Nanobody variants against a Fis family transcriptional regulator

The binder covers a surface formed by a loop near the target's N terminus and the helical region beside it. The target is a Fis family transcriptional regulator from the Terrabacteria group. All structures and binding outcomes here are computed, and none has been tested by experiment.

Target sequence: MTRRRYPVLTRDPITGGELIVTRLEGPESGVVIEGEFTLGWIARLTPDQLDFVGVLVRNRGNVQKVAVELGVAYNTARARLDDIVTSLGGAPDAEPPAPPPAPGPSRIDVLQRLRDGEIDFQTAMRLIEEGRR

Starting nanobody: QVQLQESGGGLVQPGGSLRLSCAASGDMSNLLAVGWYRQAPGHQRELVAVKAISGRIKYTESVKGRFTISRDNARKMVYLQMNSLKPEDTAVYYCNAIILIPGGYFGDAYHYWGQGTQVTVSS

Numbering is sequential along each chain. The starting nanobody, which meets the target mainly through CDR3, is the first working design, and each variant is built on the working design of the moment and compared with it.

1. The predicted binding call for L100Q, G104P and Y105R, all in CDR3, is a large loss. L100 originally packs against target Y6 and L9, G104 grazes target P7 and D51, and Y105 lies on target D51 and G54 while hydrogen bonding to target R58. The variant cannot be placed reliably, so its contacts are unknown. Lost hydrophobic packing, a stiffer loop or repulsion from R58 could each contribute. The changes are dropped.

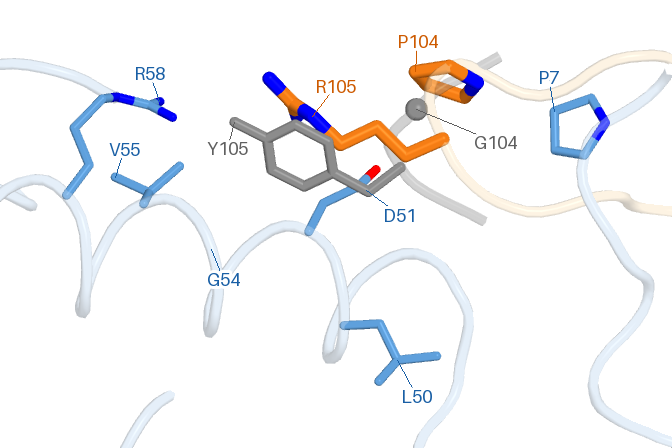
Y105R and G104P near target P7, D51, G54 and R58, with old side chains in gray, new ones in orange and target residues in blue. Dashes in these pictures mark polar contacts in a single prediction; some don't hold up in repeat predictions, and the text doesn't count them.

2. Against the target, the G103R and G104T variant is predicted to perform better than the working design. G103 has no lasting contact, whereas R103 rests on target P47, D48 and D51 and forms salt bridges with the aspartates. T104 makes no stable contact, and binder Y105 loses its backbone hydrogen bond to D51. A positive charge on this acidic patch is the likely benefit, although the changes are not tested separately. Both are carried forward.

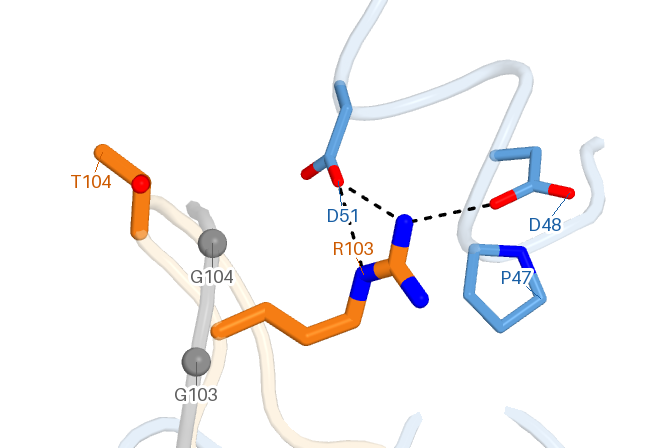
G103R and G104T beside target P47, D48 and D51.

3. Carrying L100Y, T104K and Y105F, the nanobody is probably a stronger binder than the working design. Y100 keeps the packing on target Y6 and L9 and adds a hydrogen bond to the backbone of target P7. Unlike threonine, K104 engages the target helix, packing on D51 and V55 and hydrogen bonding to D51 through its backbone. F105 stays on target D51 and G54, trading the hydrogen bond to R58 for contact with V55. Broader packing may outweigh that loss and the loss of binder N30's hydrogen bond to Y6. The changes are kept as a set.

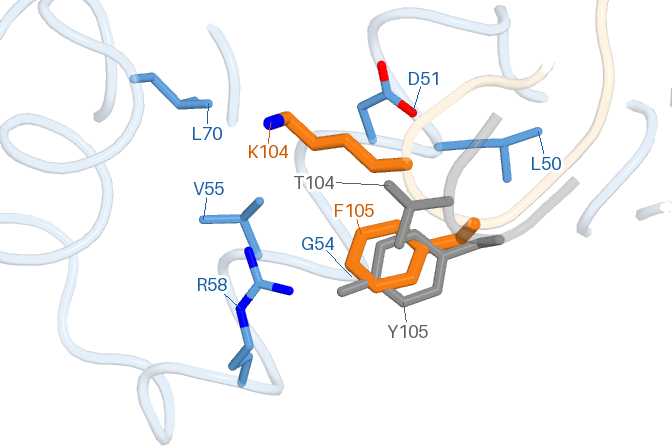
Y105F and T104K near target D51, G54, V55 and R58.

4. A52V and I99L, compared with the working design, produce tighter predicted binding. In CDR2, V52 just reaches target I14, which alanine does not, while CDR3 position 99 has no lasting contact as either residue. Binder L32 in CDR1 now packs on target P13. These small differences do not clearly explain the result. Both changes join the working design.

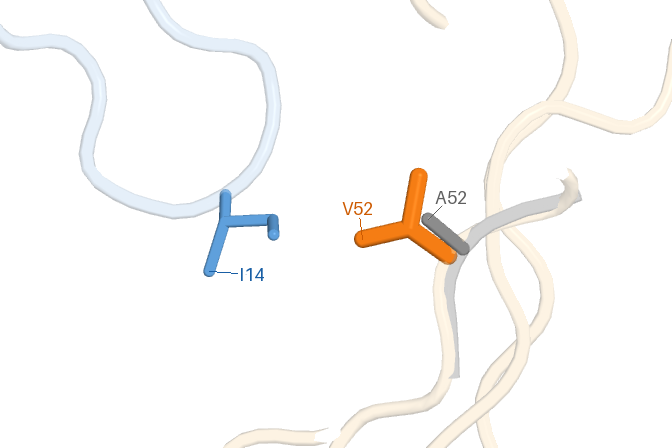
A52V beside target I14.

5. The computed verdict on R103H and A109L is sharply reduced binding. No reliable complex emerges, so only the former contacts are known: R103 on target P47, D48 and D51, and A109 on target P13. Histidine is shorter and mostly uncharged, making it a poor partner for the aspartates, and leucine may crowd P13. Neither change is kept.

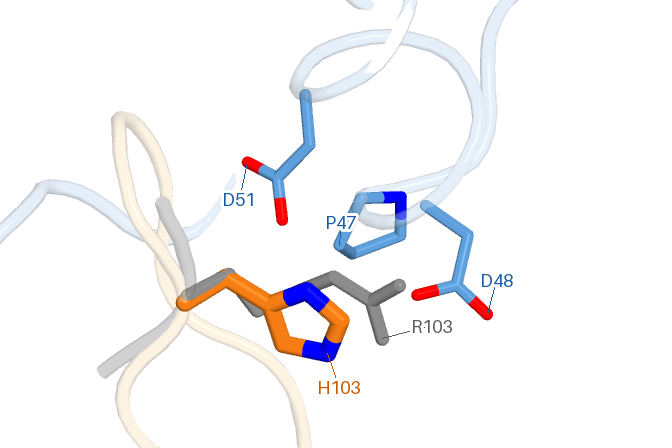
R103H near target P47, D48 and D51.

6. In the model, R103K, G107A and D108E together seem strongly unfavorable to binding. K103 retains the salt bridges to target D48 and D51 but packs only on D51. A107 keeps the backbone hydrogen bond to target V8 and adds packing on target P7 and L9. E108 still touches target P47 but brings its negative charge close to D48. Binder K104 also loses its hold on target D51 and V55. Preserving the salt bridges is evidently not enough, and the changes are discarded.

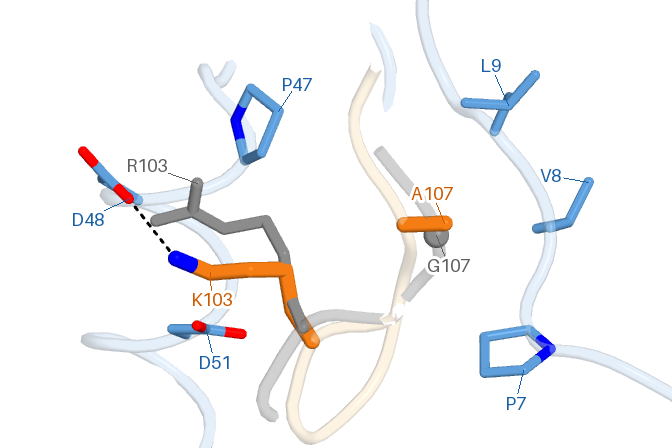
R103K and G107A with target P7, V8, L9, D48 and D51.

7. The predicted binding call for F105S and D108I is a large loss. The F105 ring covers target D51, G54 and V55, whereas serine only brushes target P7 and V8. I108 contacts target P47 as aspartate does, but binder R103 loses its packing on P47, D48 and D51. Removing the ring plausibly unseats this part of CDR3, though I108 may share the blame. The working design stands.

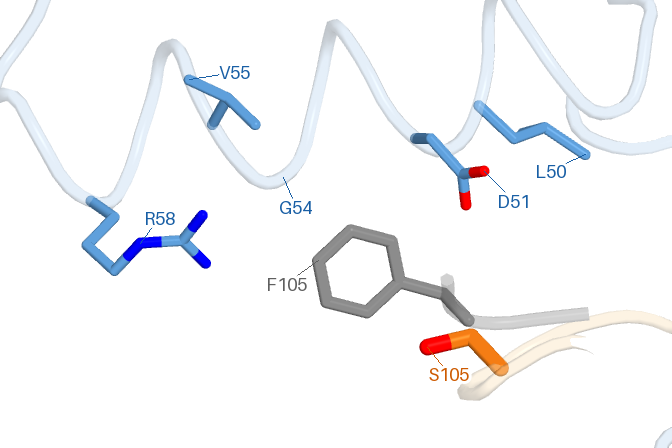
F105S near target D51, G54 and V55.

8. The I57E and D108G variant is predicted to perform on par with the working design. CDR2 position 57 makes no stable contact before or after. G108 gives up the packing on target P47 and only grazes target L9, and binder R103 no longer packs on target D48. The D108 side chain therefore appears dispensable. Neither change is adopted.

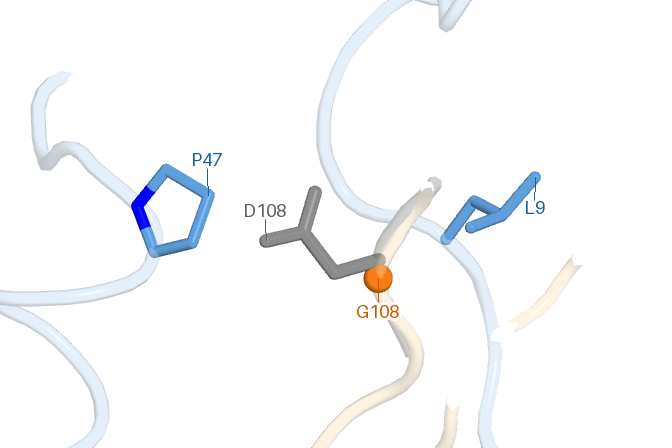
D108G with target L9 and P47.

9. Carrying V50A, D108G and Y110A, the nanobody probably binds no differently from the working design. A50 in CDR2 still packs on target I14, and position 110 in CDR3 has no lasting contact as tyrosine or alanine. G108 again leaves target P47, with the same effect on binder R103. These side chains seem to contribute little, and the working design is retained.

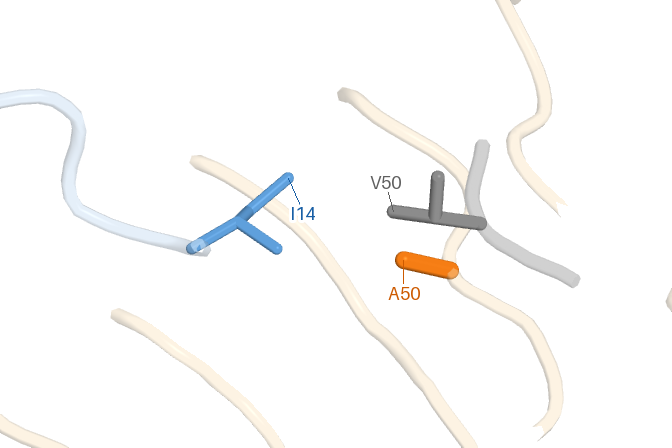
V50A beside target I14.

10. V50A and R56K, compared with the working design, produce equivalent predicted binding. Alanine again replaces valine against target I14, suggesting that a methyl group suffices there. Position 56 in CDR2 stays positively charged and forms no stable contact either way. The changes are not kept.

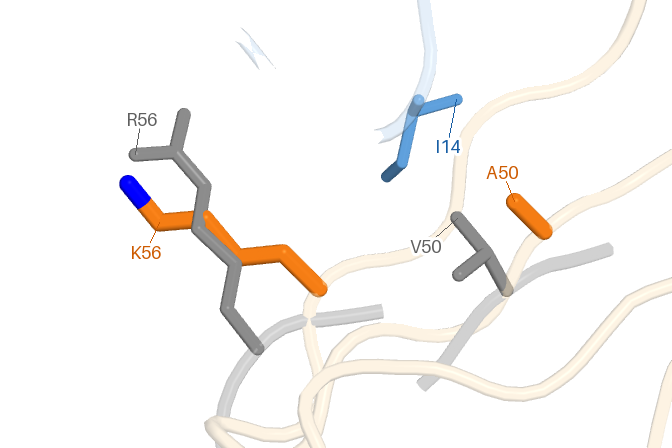
V50A and R56K, shown with target I14.

11. The computed verdict on I98F and F105Y is greatly reduced binding. In CDR3, F98 packs on target P13 and I14 just as isoleucine does. Y105 regains the hydrogen bond to target R58 but gives up V55, while binder R103 and K104 lose their packing on target D51 and K104 loses its backbone hydrogen bond. The hydroxyl may shift the loop along the helix, or the bulkier F98 may displace it. Both changes are dropped.

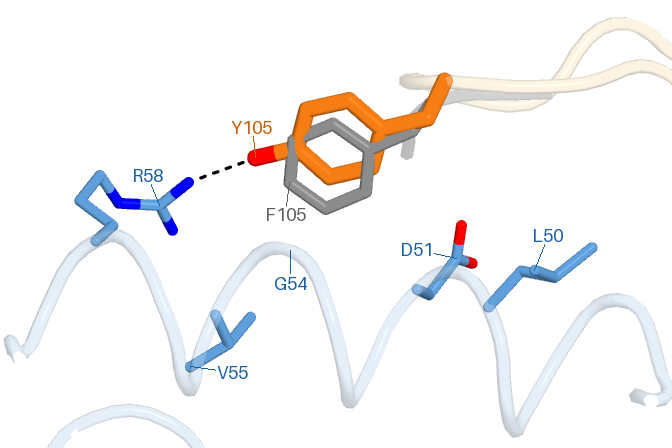
F105Y near target D51, G54, V55 and R58.

12. F105L, F106M and H111Y, all in CDR3, seem highly unfavorable to predicted binding. L105 leaves target G54 and V55 and only skims P7, L50 and D51. F106 sits among target V8, T10, I42 and L50, and methionine loses V8. Y111 keeps the hydrogen bond to the backbone of target P13 and adds packing there, but binder R103 and K104 lose contacts with D51. Flexible nonpolar side chains may fill these sites less well than flat rings. The variant is set aside.

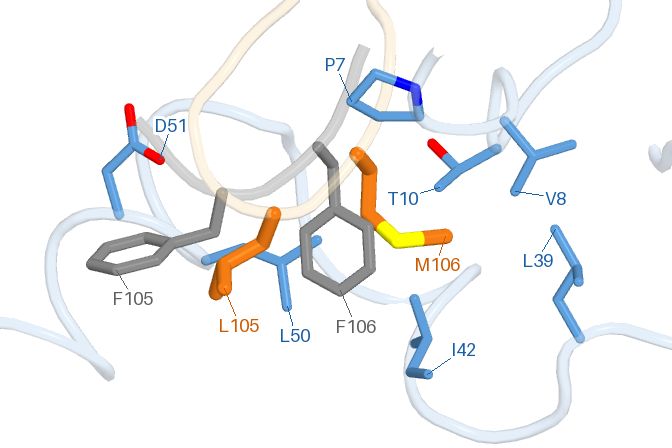
F106M and F105L among target V8, T10, I42, L50 and D51.

13. The predicted binding call for V50A and I57E is no change. A50 keeps the contact with target I14, which binder A33 now also touches, and position 57 again has no stable contact. This agrees with the earlier tolerance of both changes, and the working design stays as it is.

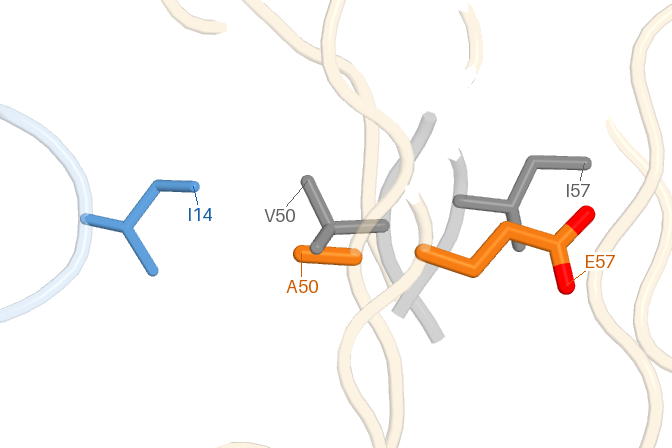
V50A and I57E, shown with target I14.

14. The F106I, G107S and A109V variant is predicted to perform far worse than the working design. I106 keeps target T10 and L50 and reaches P47, but loses V8 and I42. S107 retains the backbone hydrogen bond to V8 and adds one to the backbone of target P7, while V109 extends from target P13 to L9. Binder L32 and I98 lose their packing on P13 and target I14, respectively. A poorly filled hydrophobic site and crowding against the target loop are both plausible causes. The changes are discarded.

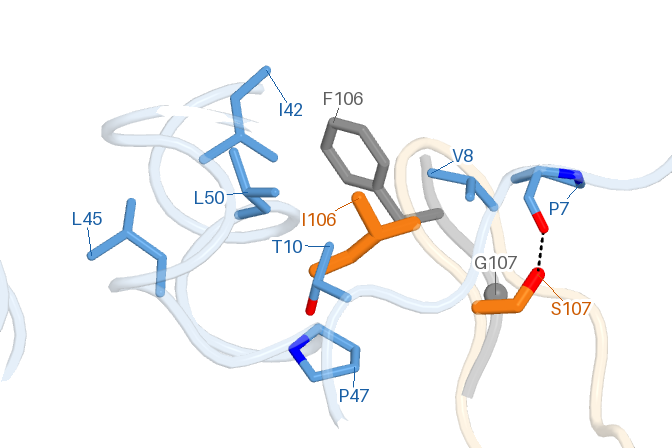
F106I and G107S among target P7, V8, T10, I42, P47 and L50.

15. Carrying Y100L, K104S and F105Y, the nanobody is probably a weaker binder than the working design. L100 keeps target Y6 and L9 but loses the packing and hydrogen bond at P7. S104 removes a positive charge near target R58, yet leaves V55 and only grazes D51. Y105 again exchanges V55 for a hydrogen bond to R58, and binder N30 returns to Y6. This largely reverses variant 3 and supports the value of those changes as a group. The working design is retained.

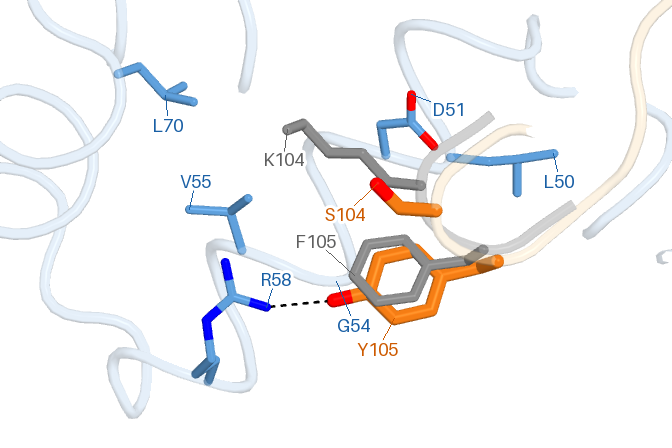
F105Y and K104S near target D51, G54, V55 and R58.

The best design overall is variant 4, which differs from the start by A52V, I99L, L100Y, G103R, G104K and Y105F. It is predicted to bind far better than the starting nanobody, with moderate confidence in the modelled interface.

Final nanobody: QVQLQESGGGLVQPGGSLRLSCAASGDMSNLLAVGWYRQAPGHQRELVAVKVISGRIKYTESVKGRFTISRDNARKMVYLQMNSLKPEDTAVYYCNAILYIPRKFFGDAYHYWGQGTQVTVSS

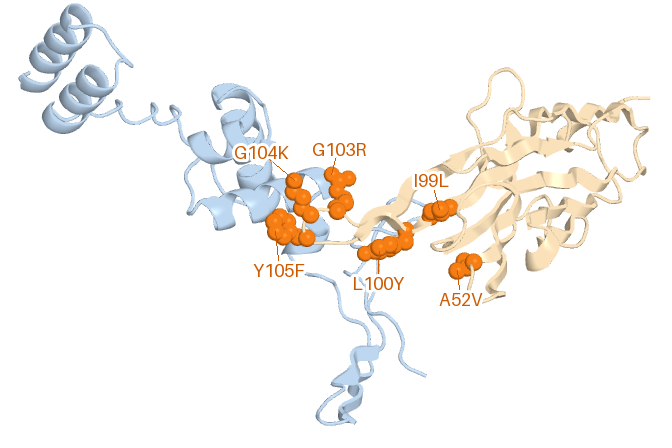
The final complex, with the target in pale blue, the binder in pale orange and side chains that differ from the start as orange spheres.

Against this target, the predictions favor a CDR3 that spans the N-terminal loop and the adjacent helix. On the helix, they favor arginine at binder position 103 for target D48 and D51, lysine at 104 along D51 and V55, and phenylalanine at 105 over G54 and V55. Toward the loop, they favor tyrosine at 100 against target Y6, P7 and L9, and phenylalanine at 106 among V8, T10, I42 and L50. Binder G107 and H111 supply hydrogen bonds to the target backbone, while I98 and A109 cover P13. Binder positions 50, 56, 57 and 110 tolerate the replacements tried, and 108 tolerates glycine.

The predictions argue against replacing R103, removing the ring at 105 or 106, restoring tyrosine at 105, enlarging 98, 107 or 109, and extending an acidic side chain from 108 toward target D48. Because every variant combines changes, these preferences are inferences from combinations and are not established for single residues.